Biochemist: The target is the copper chaperone PCu(A)C from Euryhalocaulis.

Target sequence: MKYFLITLLAVILAACSGGGESAAPDISVSDALIRTPPQGRDITAGYATMTNAGGADRLIGASAEAAYRIELHQNSMEEGVMRMRRVEAVEIPAGGEARLEQGGYHLMIFGLEAVEAGDTVSVTLDFETAEDETVEFTVGQP

Starting minibinder: GLKRYKFEFEVEVDDEESVEYFLYDILYLFRDGDIEFEVFTEETKDGKLRLLVVFEVKIPEDDVERIKEFLKNKVGEDIEVEVEEEE

All structures and effects on binding here are computed rather than measured, so they may be mistaken. What does the binder mutation Y24Q do?

Structural biologist: It is predicted to weaken binding. Y24, on helix 1, rests against the target's P38, I43, T44 and M108, and with glutamine the binder cannot be placed reliably. That largely nonpolar patch probably needs a broad ring to cover it.

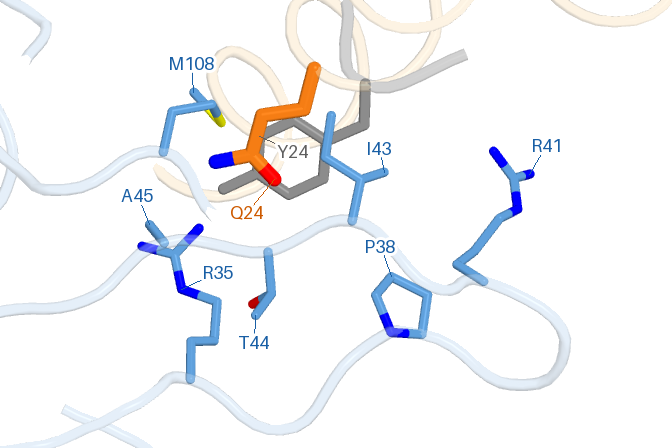
Y24Q near target P38, I43, T44 and M108, with the old side chain gray, the new one orange and target residues blue. Only one of the repeated predictions is pictured each time, with dashes for its possible hydrogen bonds; the text follows the consensus of the predictions, so the two can differ.

Biochemist: And Y24F at the same position?

Structural biologist: Predicted binding is about the same, so the parent keeps tyrosine. Phenylalanine still meets target I43, T44 and M108, although the P38 contact goes, as does the salt bridge from binder E17 to target R35. The ring seems to matter more than the hydroxyl.

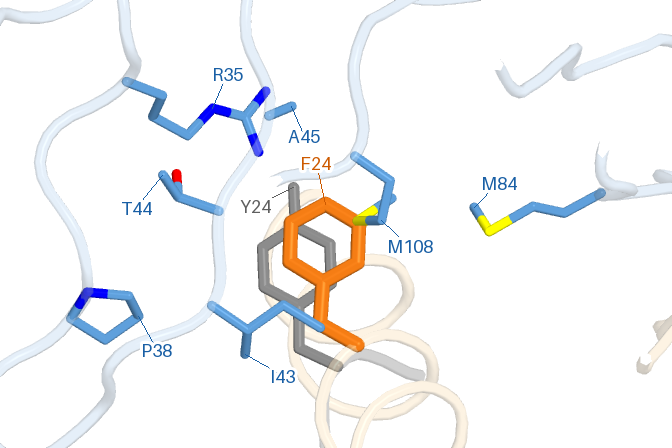
Y24F among target P38, I43, T44 and M108.

Biochemist: What about I35D, in a binder loop?

Structural biologist: This candidate is predicted to bind more weakly. Isoleucine only grazes target M84, R85 and R86, yet aspartate leaves the binder's placement uncertain. Such light contacts do not explain the loss, and nearby arginines are no guarantee that an acid will help.

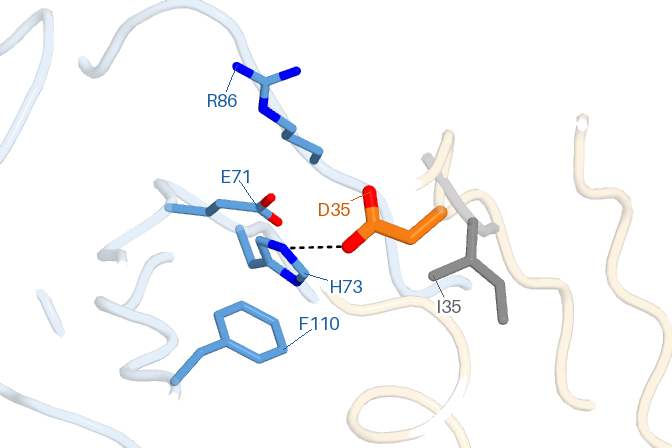
I35D with target E71, H73, R86 and F110.

Biochemist: How does F40K, on strand 2, fare?

Structural biologist: It is predicted to strengthen binding and becomes the parent. Phenylalanine lies against target V81, whereas lysine just brushes G80. A flexible, charged side chain may suit this edge of the interface, but the contacts give no clear reason for the gain.

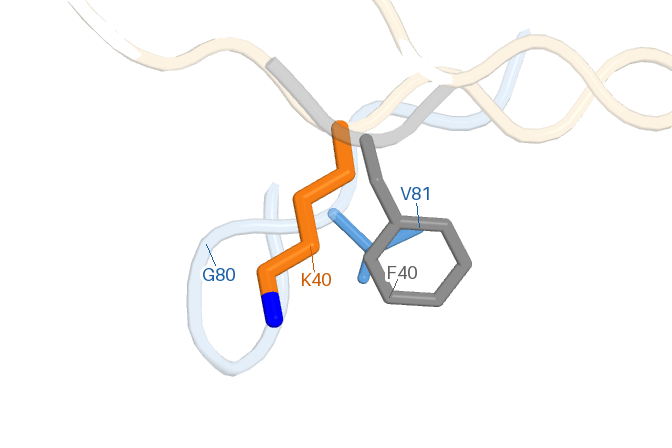
F40K beside target G80 and V81.

Biochemist: With K40 in place, what does K74Q do?

Structural biologist: The prediction is weaker binding. K74, on helix 2, sits near the target's R41, and glutamine makes no consistent contact with the target. Separating two positive charges would ordinarily help, so the contacts leave this result unexplained.

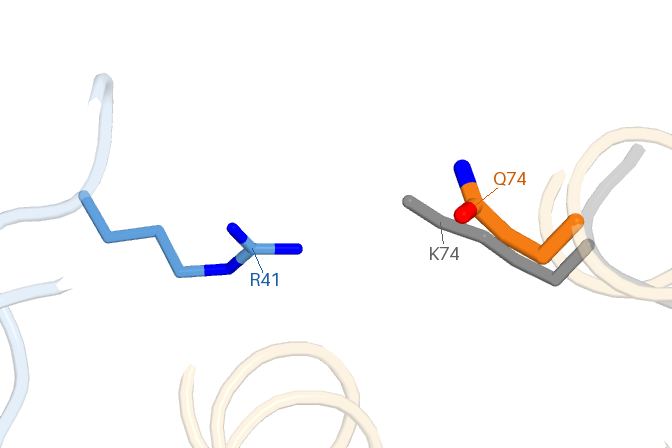
K74Q and target R41.

Biochemist: And D25Q, on helix 1?

Structural biologist: That mutation is predicted to weaken binding. D25 forms a salt bridge with target R41, while glutamine finds no lasting partner, and binder K74 also ceases to sit near R41. Losing the charge pair is the likely cost.

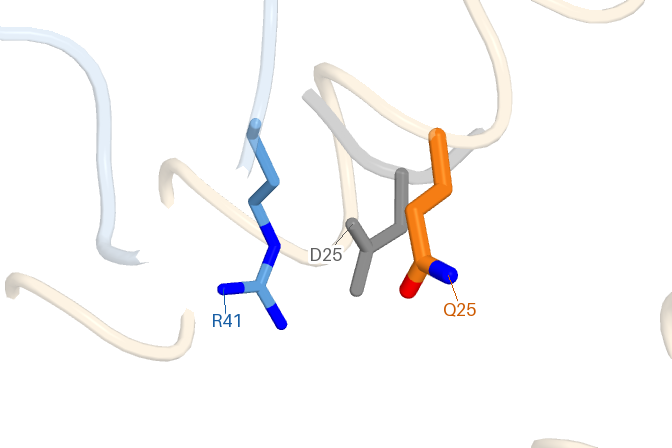
D25Q and target R41.

Biochemist: What happens with V39K?

Structural biologist: Predicted binding weakens sharply. V39, on strand 2, touches target M82 and shares a backbone hydrogen bond with it; with lysine, no dependable bound arrangement emerges. Valine favors strands and offers methionine a nonpolar surface, so lysine may disturb both the pairing and the packing.

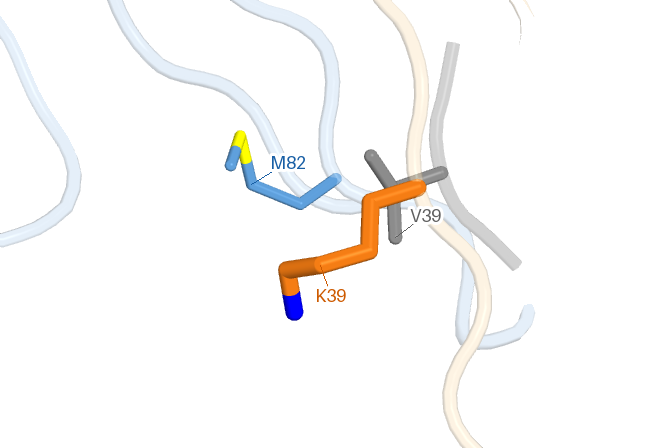
V39K beside target M82.

Biochemist: How about F37E, on the same strand?

Structural biologist: It is predicted to weaken binding greatly. F37 pairs with target M84 through the backbone and also lies against that residue. With glutamate the complex becomes uncertain, plausibly because a charge replaces a hydrophobic ring next to methionine.

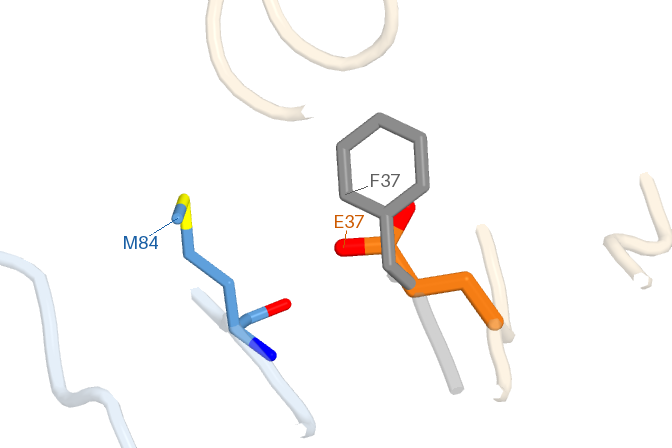
F37E beside target M84.

Biochemist: And F37D?

Structural biologist: Again, far weaker binding is predicted. The parent's hydrogen bond and packing with target M84 give way to an unreliable placement. Both acids fare badly, which suggests that the trouble is the added charge or the missing ring, whatever the acid's length.

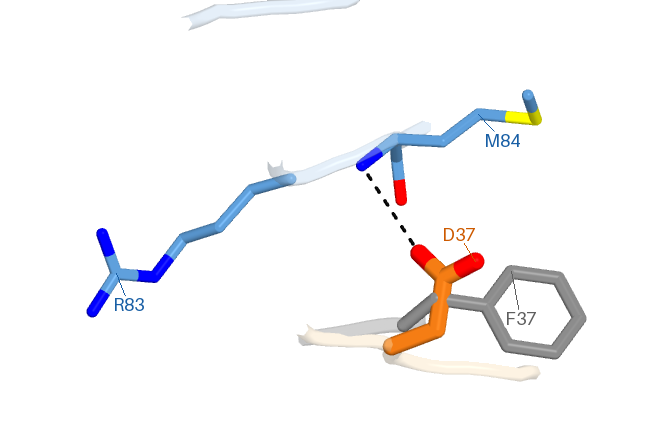
F37D with target R83 and M84.

Biochemist: Back on helix 1, what does Y28D do?

Structural biologist: This mutation is predicted to strengthen binding, and it joins F40K in the parent. Tyrosine only skims target D42 and I43, so there may be little to lose by removing it. But aspartate sits near the equally negative D42, and that contact cannot account for the improvement.

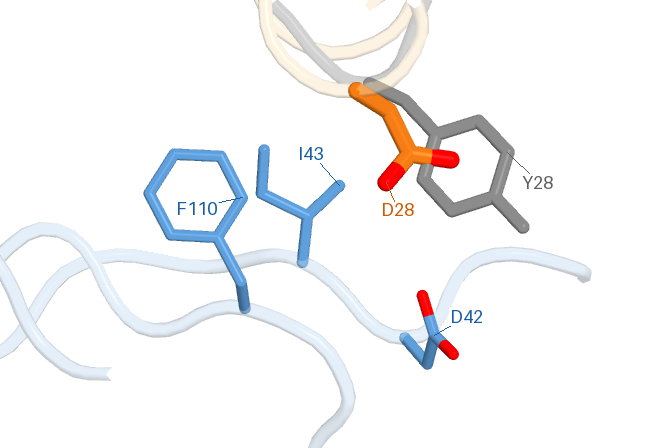
Y28D near target D42, I43 and F110.

Biochemist: How does L23F compare with that parent?

Structural biologist: Predicted binding is essentially unchanged, and leucine stays. L23, on helix 1, lightly touches target M82 and M84. Phenylalanine presses more firmly on M84, but binder V39 loses its packing with target M82, so the effects may cancel.

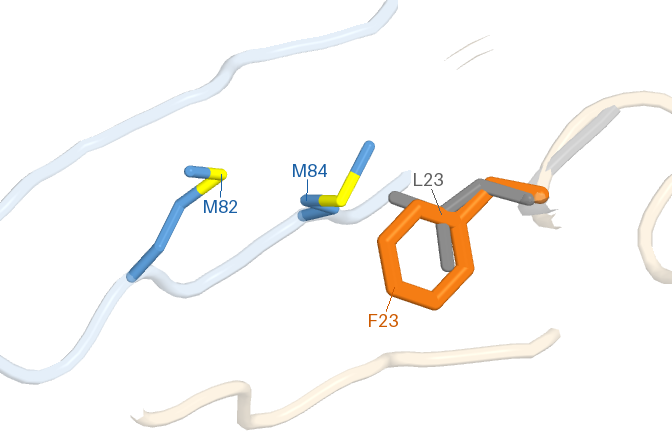
L23F beside target M82 and M84.

Biochemist: What about E17Q?

Structural biologist: It makes no appreciable difference to predicted binding and is not kept. In this parent, E17 on helix 1 makes only glancing contact with target R35, and glutamine does likewise. The charge here appears dispensable.

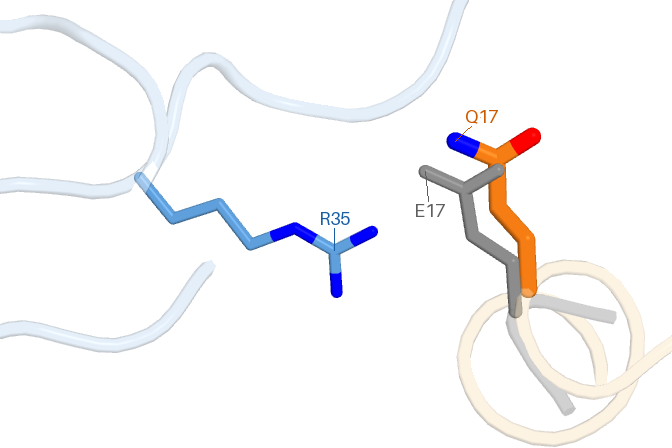
E17Q and target R35.

Biochemist: And D28E?

Structural biologist: Binding is predicted to hold steady, so aspartate remains. The longer acid still lies near target D42, while binder E38 loses contact with target V81. This position seems to tolerate either length.

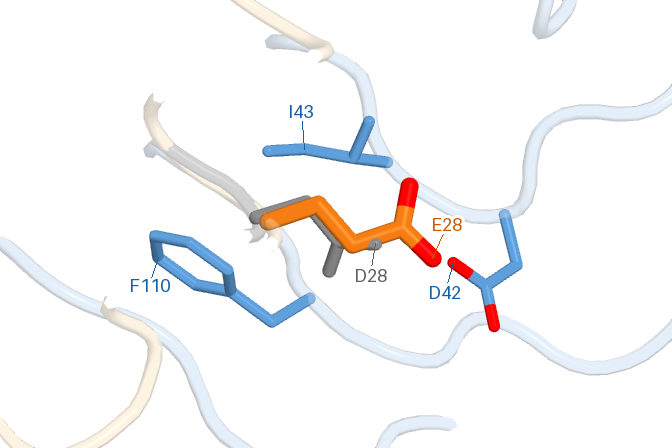
D28E near target D42, I43 and F110.

Biochemist: What does L23M give?

Structural biologist: A candidate with about the parent's predicted binding, so it is set aside. Methionine settles against target M82 and M84, which leucine only brushes. As with phenylalanine, closer contact from this position brings no evident benefit.

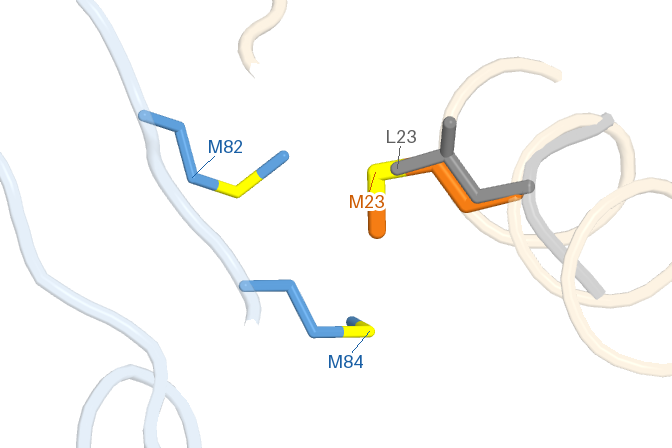
L23M beside target M82 and M84.

Biochemist: How does E20K, on helix 1, turn out?

Structural biologist: It is predicted to weaken binding severely. E20 makes a salt bridge with target R35, and lysine puts a positive charge beside that same arginine. Attraction probably turns into repulsion.

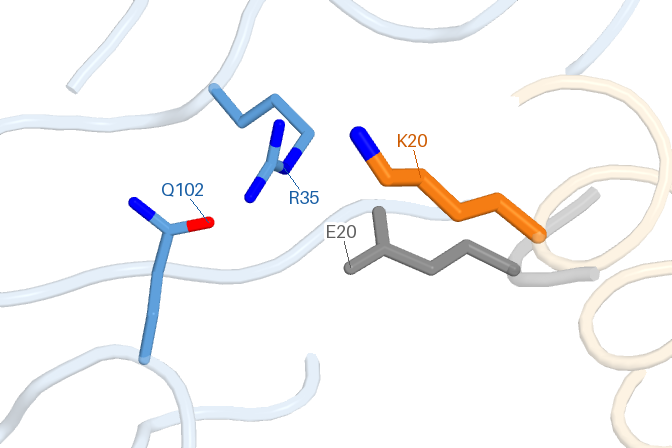
E20K with target R35 and Q102.

Biochemist: And its neighbor, Y21W?

Structural biologist: That is predicted to strengthen binding greatly, and the candidate becomes the parent. Tyrosine contacts target P38 and R41; tryptophan keeps both and also reaches R35, P37 and T44. Its larger ring likely fits well over the prolines and the nonpolar stems of the arginines. Binder L23, L27 and D28 also gain packing with target M84, F110 and I43, respectively, as though helix 1 sits more snugly.

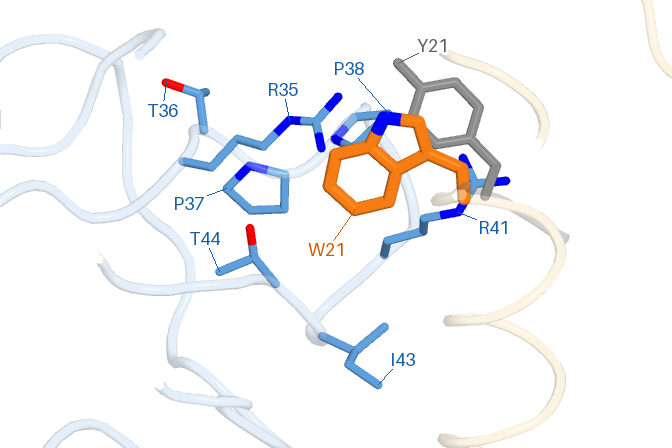
Y21W among target R35, P37, P38, R41 and T44.

Biochemist: What does W21M do from there?

Structural biologist: Much weaker binding is predicted, so tryptophan stays. Methionine retains only target P38 and R41. Binder E20 also loses its hydrogen bond to target Q102, and binder L23 and Y24 lose their packing with target M84. Hydrophobicity alone seems insufficient: compared with both tyrosine and methionine, tryptophan offers a wider flat surface.

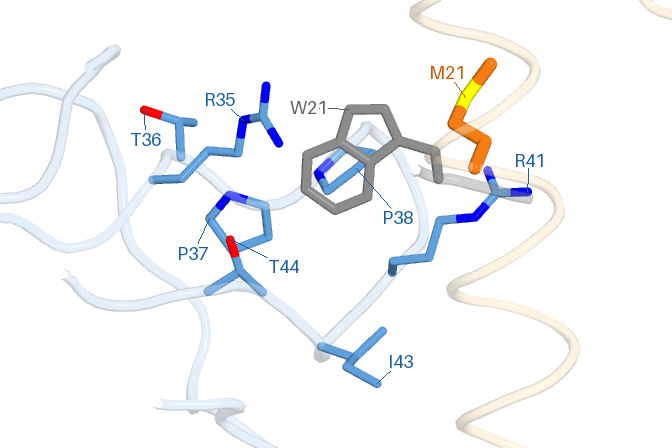
W21M among target R35, P37, P38, R41 and T44.

Biochemist: What about E38Q, on strand 2?

Structural biologist: Predicted binding stays about level, and the parent keeps glutamate. E38 both leans on target R83 and forms a salt bridge with it. Glutamine preserves only the packing, which suggests that this bridge adds little.

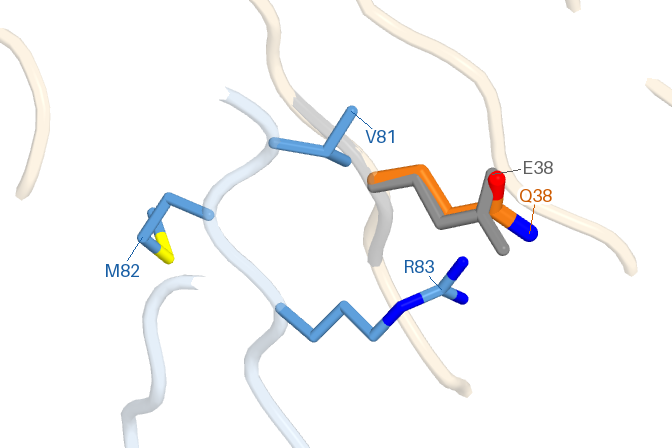
E38Q with target V81, M82 and R83.

Biochemist: Which design comes out best overall?

Structural biologist: The one carrying Y21W/Y28D/F40K. It has a confidently modelled interface and is predicted to bind far more strongly than the starting design.

Its sequence: GLKRYKFEFEVEVDDEESVEWFLYDILDLFRDGDIEFEVKTEETKDGKLRLLVVFEVKIPEDDVERIKEFLKNKVGEDIEVEVEEEE

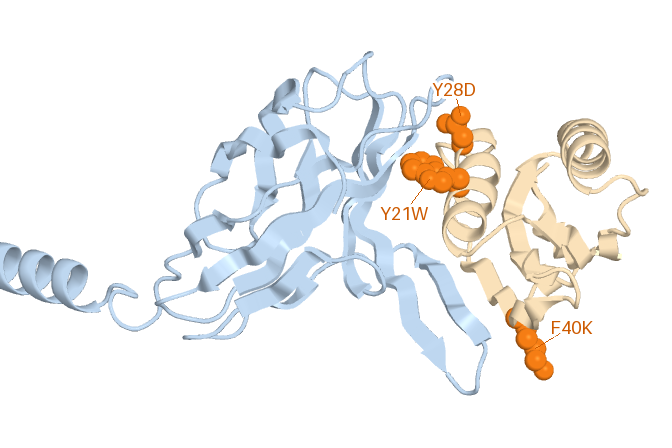
The whole final complex, with the target pale blue, the binder pale orange and the Y21W/Y28D/F40K side chains as orange spheres.

Biochemist: So what does this target want from a binder?

Structural biologist: The predictions favor a helix that brings both aromatic rings and acids. Binder position 21 does best with tryptophan, spread over target R35, P37, P38, R41 and T44. Position 24 takes tyrosine or phenylalanine against target I43 and M108. Acids at binder positions 20 and 25 pair with target R35 and R41, whereas the charges at 17 and 38 appear optional.

They also favor a strand whose backbone pairs with target M82 and M84, with hydrophobic side chains there, as in binder V39 and F37. Binder position 23 accepts leucine, methionine or phenylalanine. An acid at 28, isoleucine at 35 and lysines at 40 and 74 are preferred over the alternatives tried, for reasons the contacts do not reveal.

The binder changes to avoid, by these predictions, are an acid at 37, lysine at 20 or 39, glutamine at 24 or 25, and giving up the broad ring at 21.